Fitting a minibinder to a ribosomal protein L7/L12 C-terminal domain-containing protein

How do you cover a hydrophobic surface that is bordered by charges? A binder has to bury the nonpolar side chains while leaving each nearby lysine, arginine and glutamate either a partner or access to water. That is the problem posed by this largely helical site on a ribosomal protein L7/L12 C-terminal domain-containing protein from unclassified Caudoviricetes.

Here is the target, possibly one domain of the full protein: MSVSRKQIKKAIHRLRVDGKTPNEVIEFIMNKLCENVSKNESQKFQEEYQRAIKVDTSKLSGLMNGVTFNTGNGLLIKRTYNVLCHNFKTLTKTEFPLSYEDTNEMIKVLRDRNRLQAVKLVKINSGLGLRESKDIIDEIFPYV

And here is the starting design, a minibinder of 77 residues: DDEFEFDLDFEELVESLVKTIIGSYSISEIIEFILNIRPFLEFVLESDDEDSEEEDKEIDSLAKMLKALFEKKKKKQ

In silico complex, binder last:
Amino acid sequence: MSVSRKQIKKAIHRLRVDGKTPNEVIEFIMNKLCENVSKNESQKFQEEYQRAIKVDTSKLSGLMNGVTFNTGNGLLIKRTYNVLCHNFKTLTKTEFPLSYEDTNEMIKVLRDRNRLQAVKLVKINSGLGLRESKDIIDEIFPYV
Amino acid sequence: DDEFEFDLDFEELVESLVKTIIGSYSISEIIEFILNIRPFLEFVLESDDEDSEEEDKEIDSLAKMLKALFEKKKKKQ
């Protein structure tokens, strides 16, 4: 059925109260699309989305500027994750394609020094190609 | 409810939208719609300007976009 102006305002208000980011909302929508199609179609949706936003990861120098890890658990707090996302957007003109939770999962794998598994996680969770996933890991790993 | 997730009313809105557009639109058309939503979300979620004239204009624009999506489905029926 149609979506009313009132429904949109109610949804926006709730998203603000819950502290949701644009990336979290887009990812939720993408996940719901993928739940309603086959596994092969799901992979195509993610790949076409990443290709359409034309993520250019060739110039990631400076990605980790101002990014620090929590001294207690070695992971990002939300504020620092937002710095990482800002840097990525500045460098690539596209949104950082990993959620806060997926980013910290990747960091956990890097702290175990398993670069290849971290690249795999980025590729799977972002829908980026292998090269782009490697570029992201290669910039982050020296600081973990 | 999922403990990491969104409000139930929002989840129902997204589910309804998804069921409406899957089967009516190509993958490329759906991705284009998503790319058009992103700047809207950036404006409304990163702004402190709740209920402003600018926000109302963006909401009206989104409502028109969603209406156009549903009208294309009607023509196919």

All the structures are computed, as is every verdict on whether a substitution strengthens, weakens or maintains binding; nothing is measured. Each candidate is made from the best design so far, the parent, and replaces it only by outscoring it. Substitutions are always in the binder.

1. We begin with F6I/L45R, which is predicted to leave binding about the same. In the binder's opening loop, F6 lies against target L15, K20, E24, V25 and F28, and isoleucine leaves that patch. In helix 2, the new arginine keeps target P22 and trades L15 for T21. A new salt bridge from binder D7 to target K10 may offset the losses.

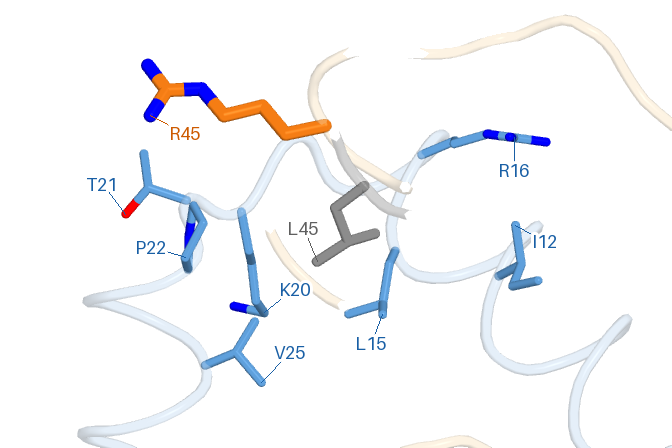
L45R near target L15, T21 and P22, with the old side chain gray, the new one orange and target residues blue. Only one of the repeated predictions is pictured each time, with dashes for its possible hydrogen bonds; the text goes by what most predictions agree on, which may be fewer bonds.

2. R38E reverses a charge in helix 2 and scores level with the parent. The salt bridge to target E95 goes, while contact with I26 and the hydrogen bond to Y49 survive. That salt bridge seems to contribute little.

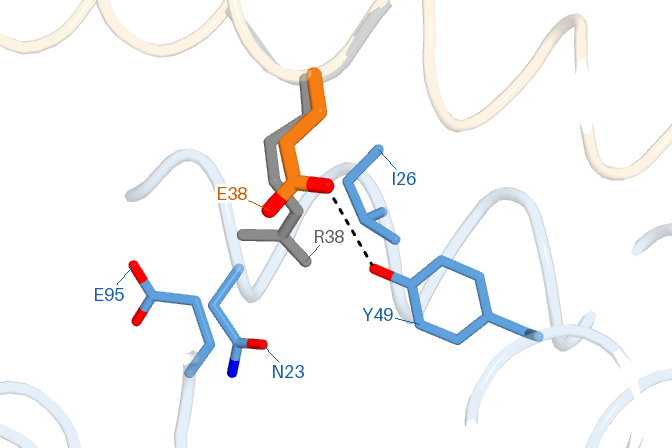
R38E with target N23, I26, Y49 and E95.

3. R38K is expected neither to help nor to hurt. Lysine still rests on target I26 but loses both E95 and Y49, so the hydrogen bond looks dispensable too.

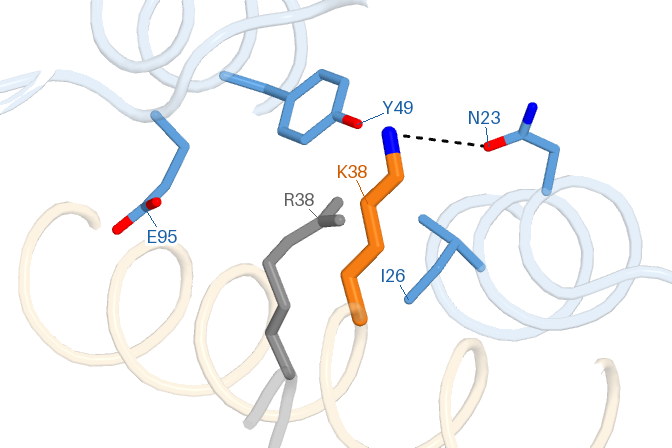
R38K with target N23, I26, Y49 and E95.

4. S28K/E32S, also in helix 2, is predicted to boost binding. Binder S28 only grazes target E48, and E32 has no lasting partner. Now K28 lies along target E48, S126 and G127, while S32 hydrogen-bonds to target K123 and to the backbones of G127 and L128. Binder E29 and L35 reach this region as well. A small serine may let the helix approach the target loop, though we cannot credit either substitution alone. Both are carried forward.

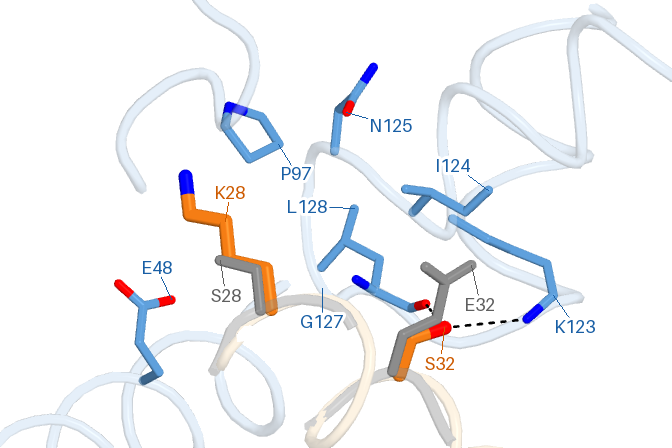
S28K/E32S near target E48, K123, G127 and L128, with the old binder laid onto the new pose.

5. With E5D/D9S, the design is predicted to bind more weakly. In the opening loop, position 5 gives up its backbone hydrogen bond to target K20. In helix 1, serine loses the salt bridge to target K10 and merely brushes A11. Binder K28 and E29 also lose contacts, so the cost could have several sources.

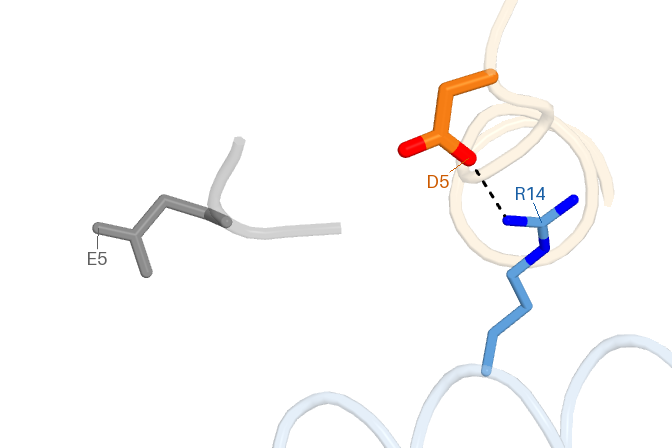
E5D near target R14, with the old binder superimposed on the new pose.

6. N36D is superior by the score. The asparagine in helix 2 already hydrogen-bonds to the backbone of target L130. Aspartate keeps that bond, settles against G129 and L130, and forms a salt bridge with target K123. The two side chains are nearly the same size, so the added charge is the likely reason. This candidate becomes the parent.

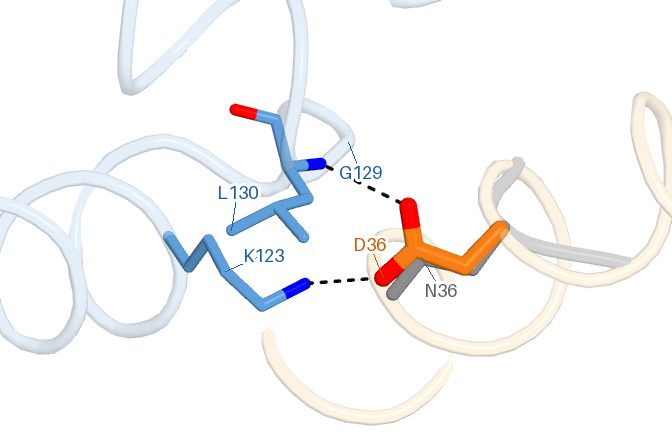
N36D with target K123, G129 and L130.

7. F4E/F6L makes no appreciable difference to predicted binding. Position 4 has no stable contact before or after, and leucine abandons the target patch around L15 and F28, only skimming Q7. Once again binder D7 picks up target K10, perhaps in compensation.

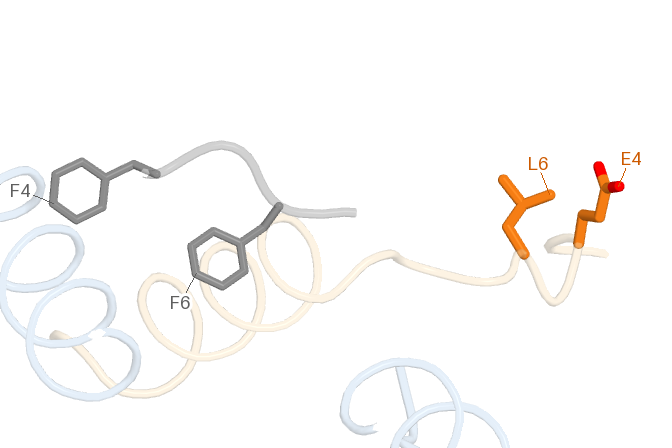
F4E/F6L, with the old binder laid onto the new pose and no target residue close enough to draw.

8. For K28Q/R38M, the score is essentially unchanged. Glutamine loses target E48 but stays beside N125, S126 and G127. Binder R38, which in this parent hydrogen-bonds to target N23 and Y49, gives way to a methionine touching P22, N23 and I26. Neither positive charge appears essential.

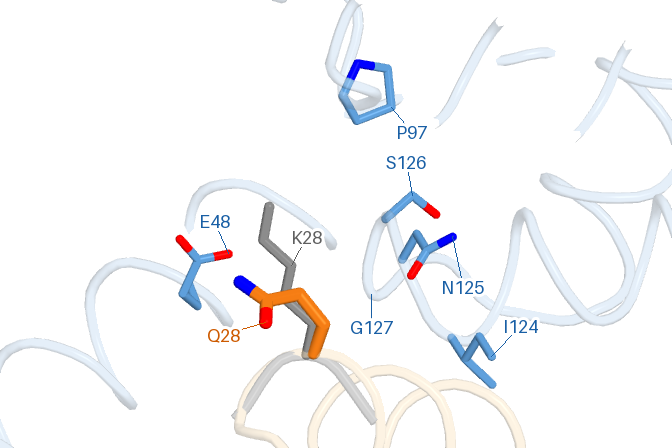
K28Q near target E48, N125, S126 and G127.

9. F6L on its own is predicted to preserve binding. The ring's broad contact is replaced by a backbone hydrogen bond to target Q7, and binder D7 again pairs with target K10. The opening loop seems to have an alternative arrangement that serves about equally well.

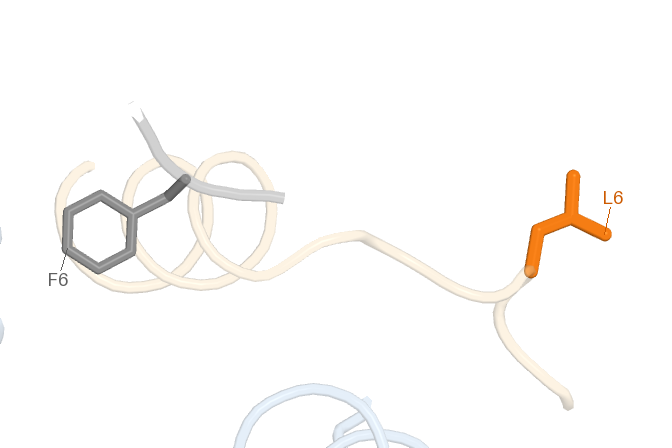
F6L, with the old binder overlaid on the new pose and no target residue near enough to show.

10. F4E/P39S is expected to help. Where F4 has no steady partner, E4 makes a backbone hydrogen bond to target K20, despite sitting near the like charge of target E24. Position 39 has no steady target contact as either residue, but removing a proline may relax helix 2, where binder I34, L35 and R38 gain contacts and I34 and D36 lose others. Recall that F4E brings no gain alongside F6L; here we cannot divide the credit. The pair joins the parent.

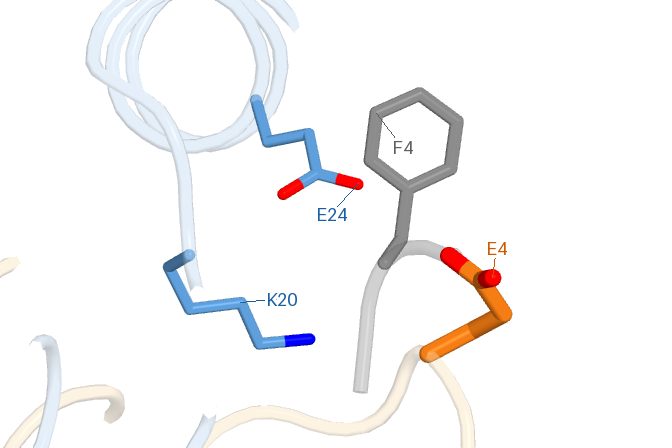
F4E near target K20 and E24, with the old binder laid onto the new pose.

11. In helix 3, D56E ties with the parent by the score. Both acids form salt bridges with target R5 and K9, whose flexible side chains presumably accommodate the extra length.

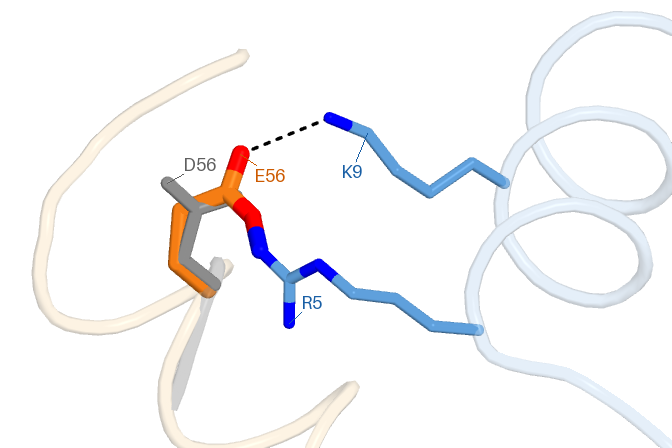
D56E with target R5 and K9.

12. R38K returns on the current parent, and predicted binding holds steady. Either side chain leans on target I26. Binder E4 loses its hydrogen bond to target K20 at no evident cost, which cautions us against giving that bond much weight.

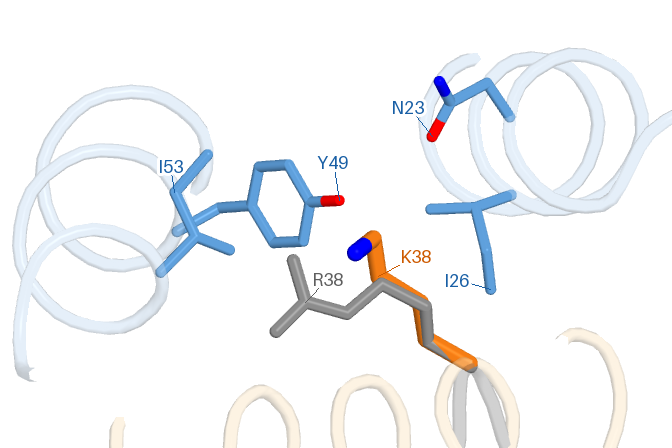
R38K with target N23, I26, Y49 and I53.

13. F6D/I30L is predicted to diminish binding. Aspartate finds no lasting contact in place of the ring's, and binder E4 and E5 both let go of target K20. In helix 2, leucine keeps target F45 but loses L33. Leaving the F6 patch is tolerated with isoleucine or leucine, so the cause may instead be the new charge, the lack of a compensating bridge to target K10, or the altered shape at position 30.

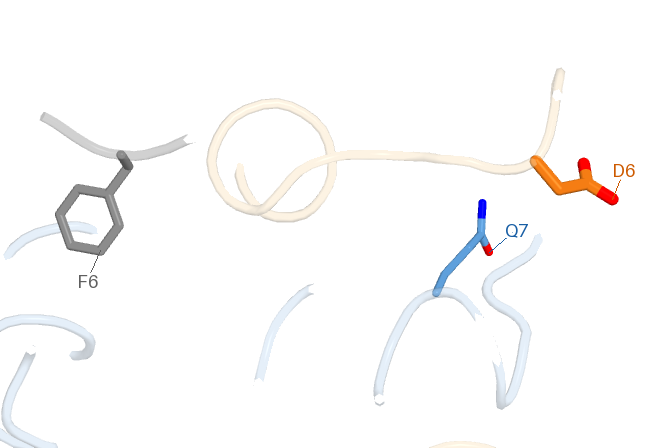
F6D near target Q7, with the old binder superimposed on the new pose.

14. V44W/E46D, at the end of helix 2, is inferior by the score. Tryptophan retains the backbone hydrogen bond to target R16 but loses valine's contact with I12, and the shorter acid no longer reaches target P22. Either loss could outweigh the contacts gained elsewhere.

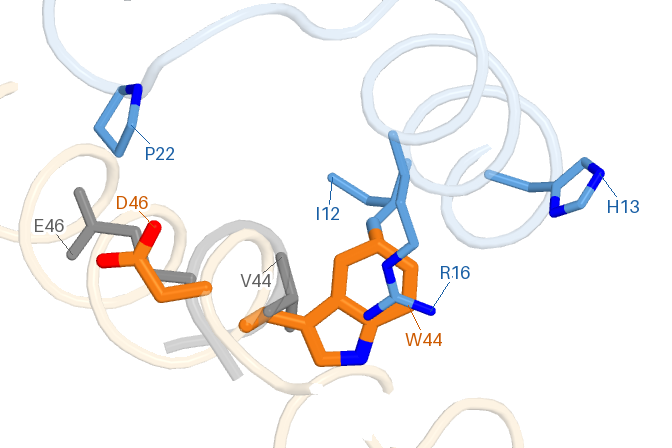
V44W/E46D with target I12, H13, R16 and P22.

15. E5D/V18F is expected to hurt. In helix 1, V18 fits against target K32, L33 and N36, whereas phenylalanine touches I29 and L33. The backbone bonds from binder positions 4 and 5 to target K20 also disappear. Both candidates containing E5D fall behind, which casts suspicion on it, but neither isolates it.

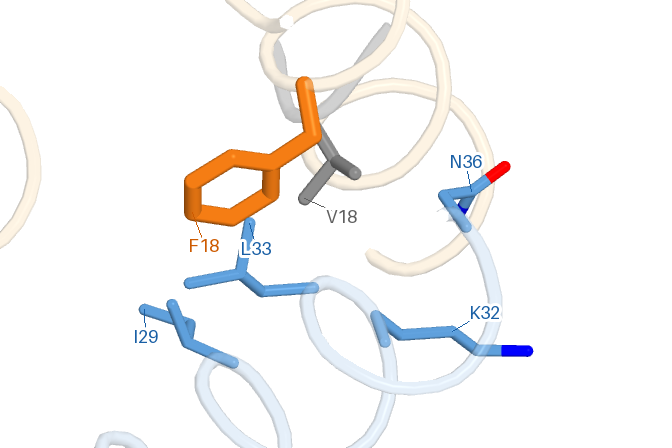
V18F with target I29, K32, L33 and N36.

16. The V44F/L66Q candidate is predicted to bind more weakly. The contacts do not explain this: phenylalanine keeps target I12 and R16, while glutamine in helix 3 keeps target V3, adds a hydrogen bond to its backbone and touches S2. Crowding at position 44 or partial burial of a polar amide is possible.

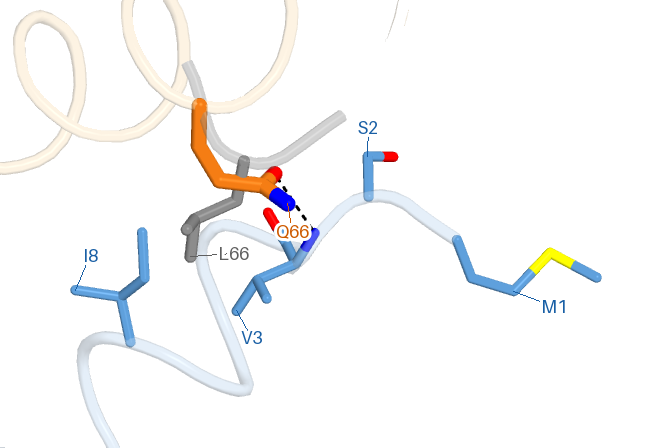
L66Q with target M1, S2, V3 and I8.

17. I27Q/L35F, in helix 2, is far inferior by the score. Glutamine loses target E48 and puts a polar group beside F45. Phenylalanine keeps target Y49 and G129 but exchanges L128 for A52 and I53. Binder K28 and E29 also lose target G127 and I124, respectively, suggesting that the pair disturbs how the helix sits against this region.

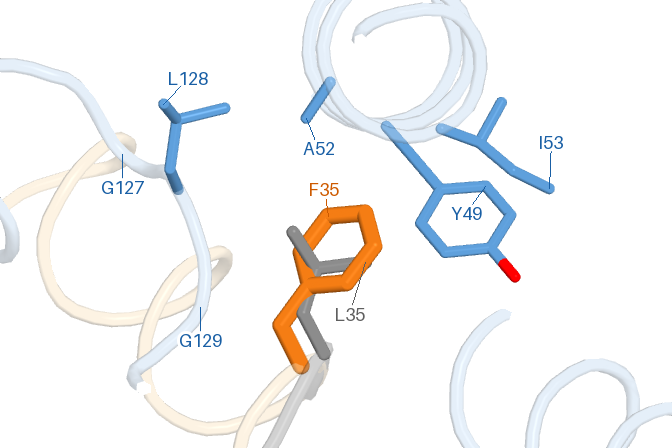
L35F near target Y49, A52, I53, L128 and G129.

The best design overall is therefore candidate 10, carrying F4E/S28K/E32S/N36D/P39S. It is predicted to bind far more tightly than the starting design, and its interface is modelled with confidence.

Its sequence is: DDEEEFDLDFEELVESLVKTIIGSYSIKEIISFILDIRSFLEFVLESDDEDSEEEDKEIDSLAKMLKALFEKKKKKQ

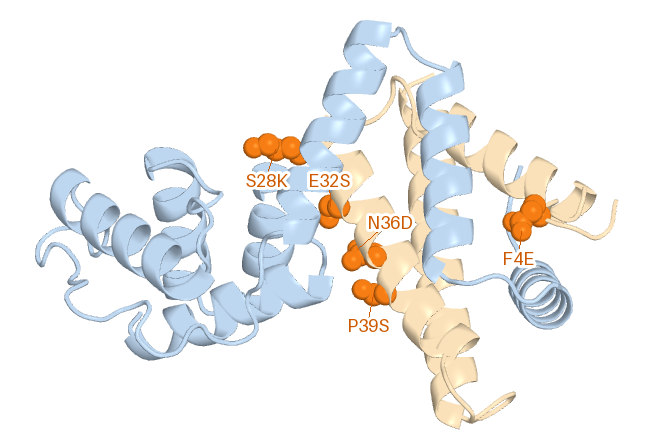
The whole final complex, with the target pale blue, the binder pale orange and side chains that differ from the start as orange spheres.

So what does this target want? The predictions favor a hydrophobic center, with binder I27, I30, I31, I34, L35 and L41 covering the target surface around I26, M30, L33, F45 and Y49. Binder F10, V14, V18, V44, I59 and L66 extend that cover, although many of these positions go untested.

At the edge, the predictions favor engaging target K123 through L130, with a long polar side chain at binder position 28, serine at 32 and, most clearly, aspartate at 36. Acids at binder positions 7, 9, 55, 56 and 60 meet the target's basic first helix, and E4 with S39 is favored as a pair. Position 38 accepts either charge or methionine, and position 6 accepts phenylalanine, leucine or isoleucine.

What to avoid is less certain, because every setback involves paired substitutions. With that caveat, the predictions disfavor aromatic bulk at binder positions 18, 35 and 44, glutamine at 27 or 66, aspartate at 5, 6 or 46, serine at 9 and leucine at 30. Above all, they favor keeping I27 and L35 aliphatic.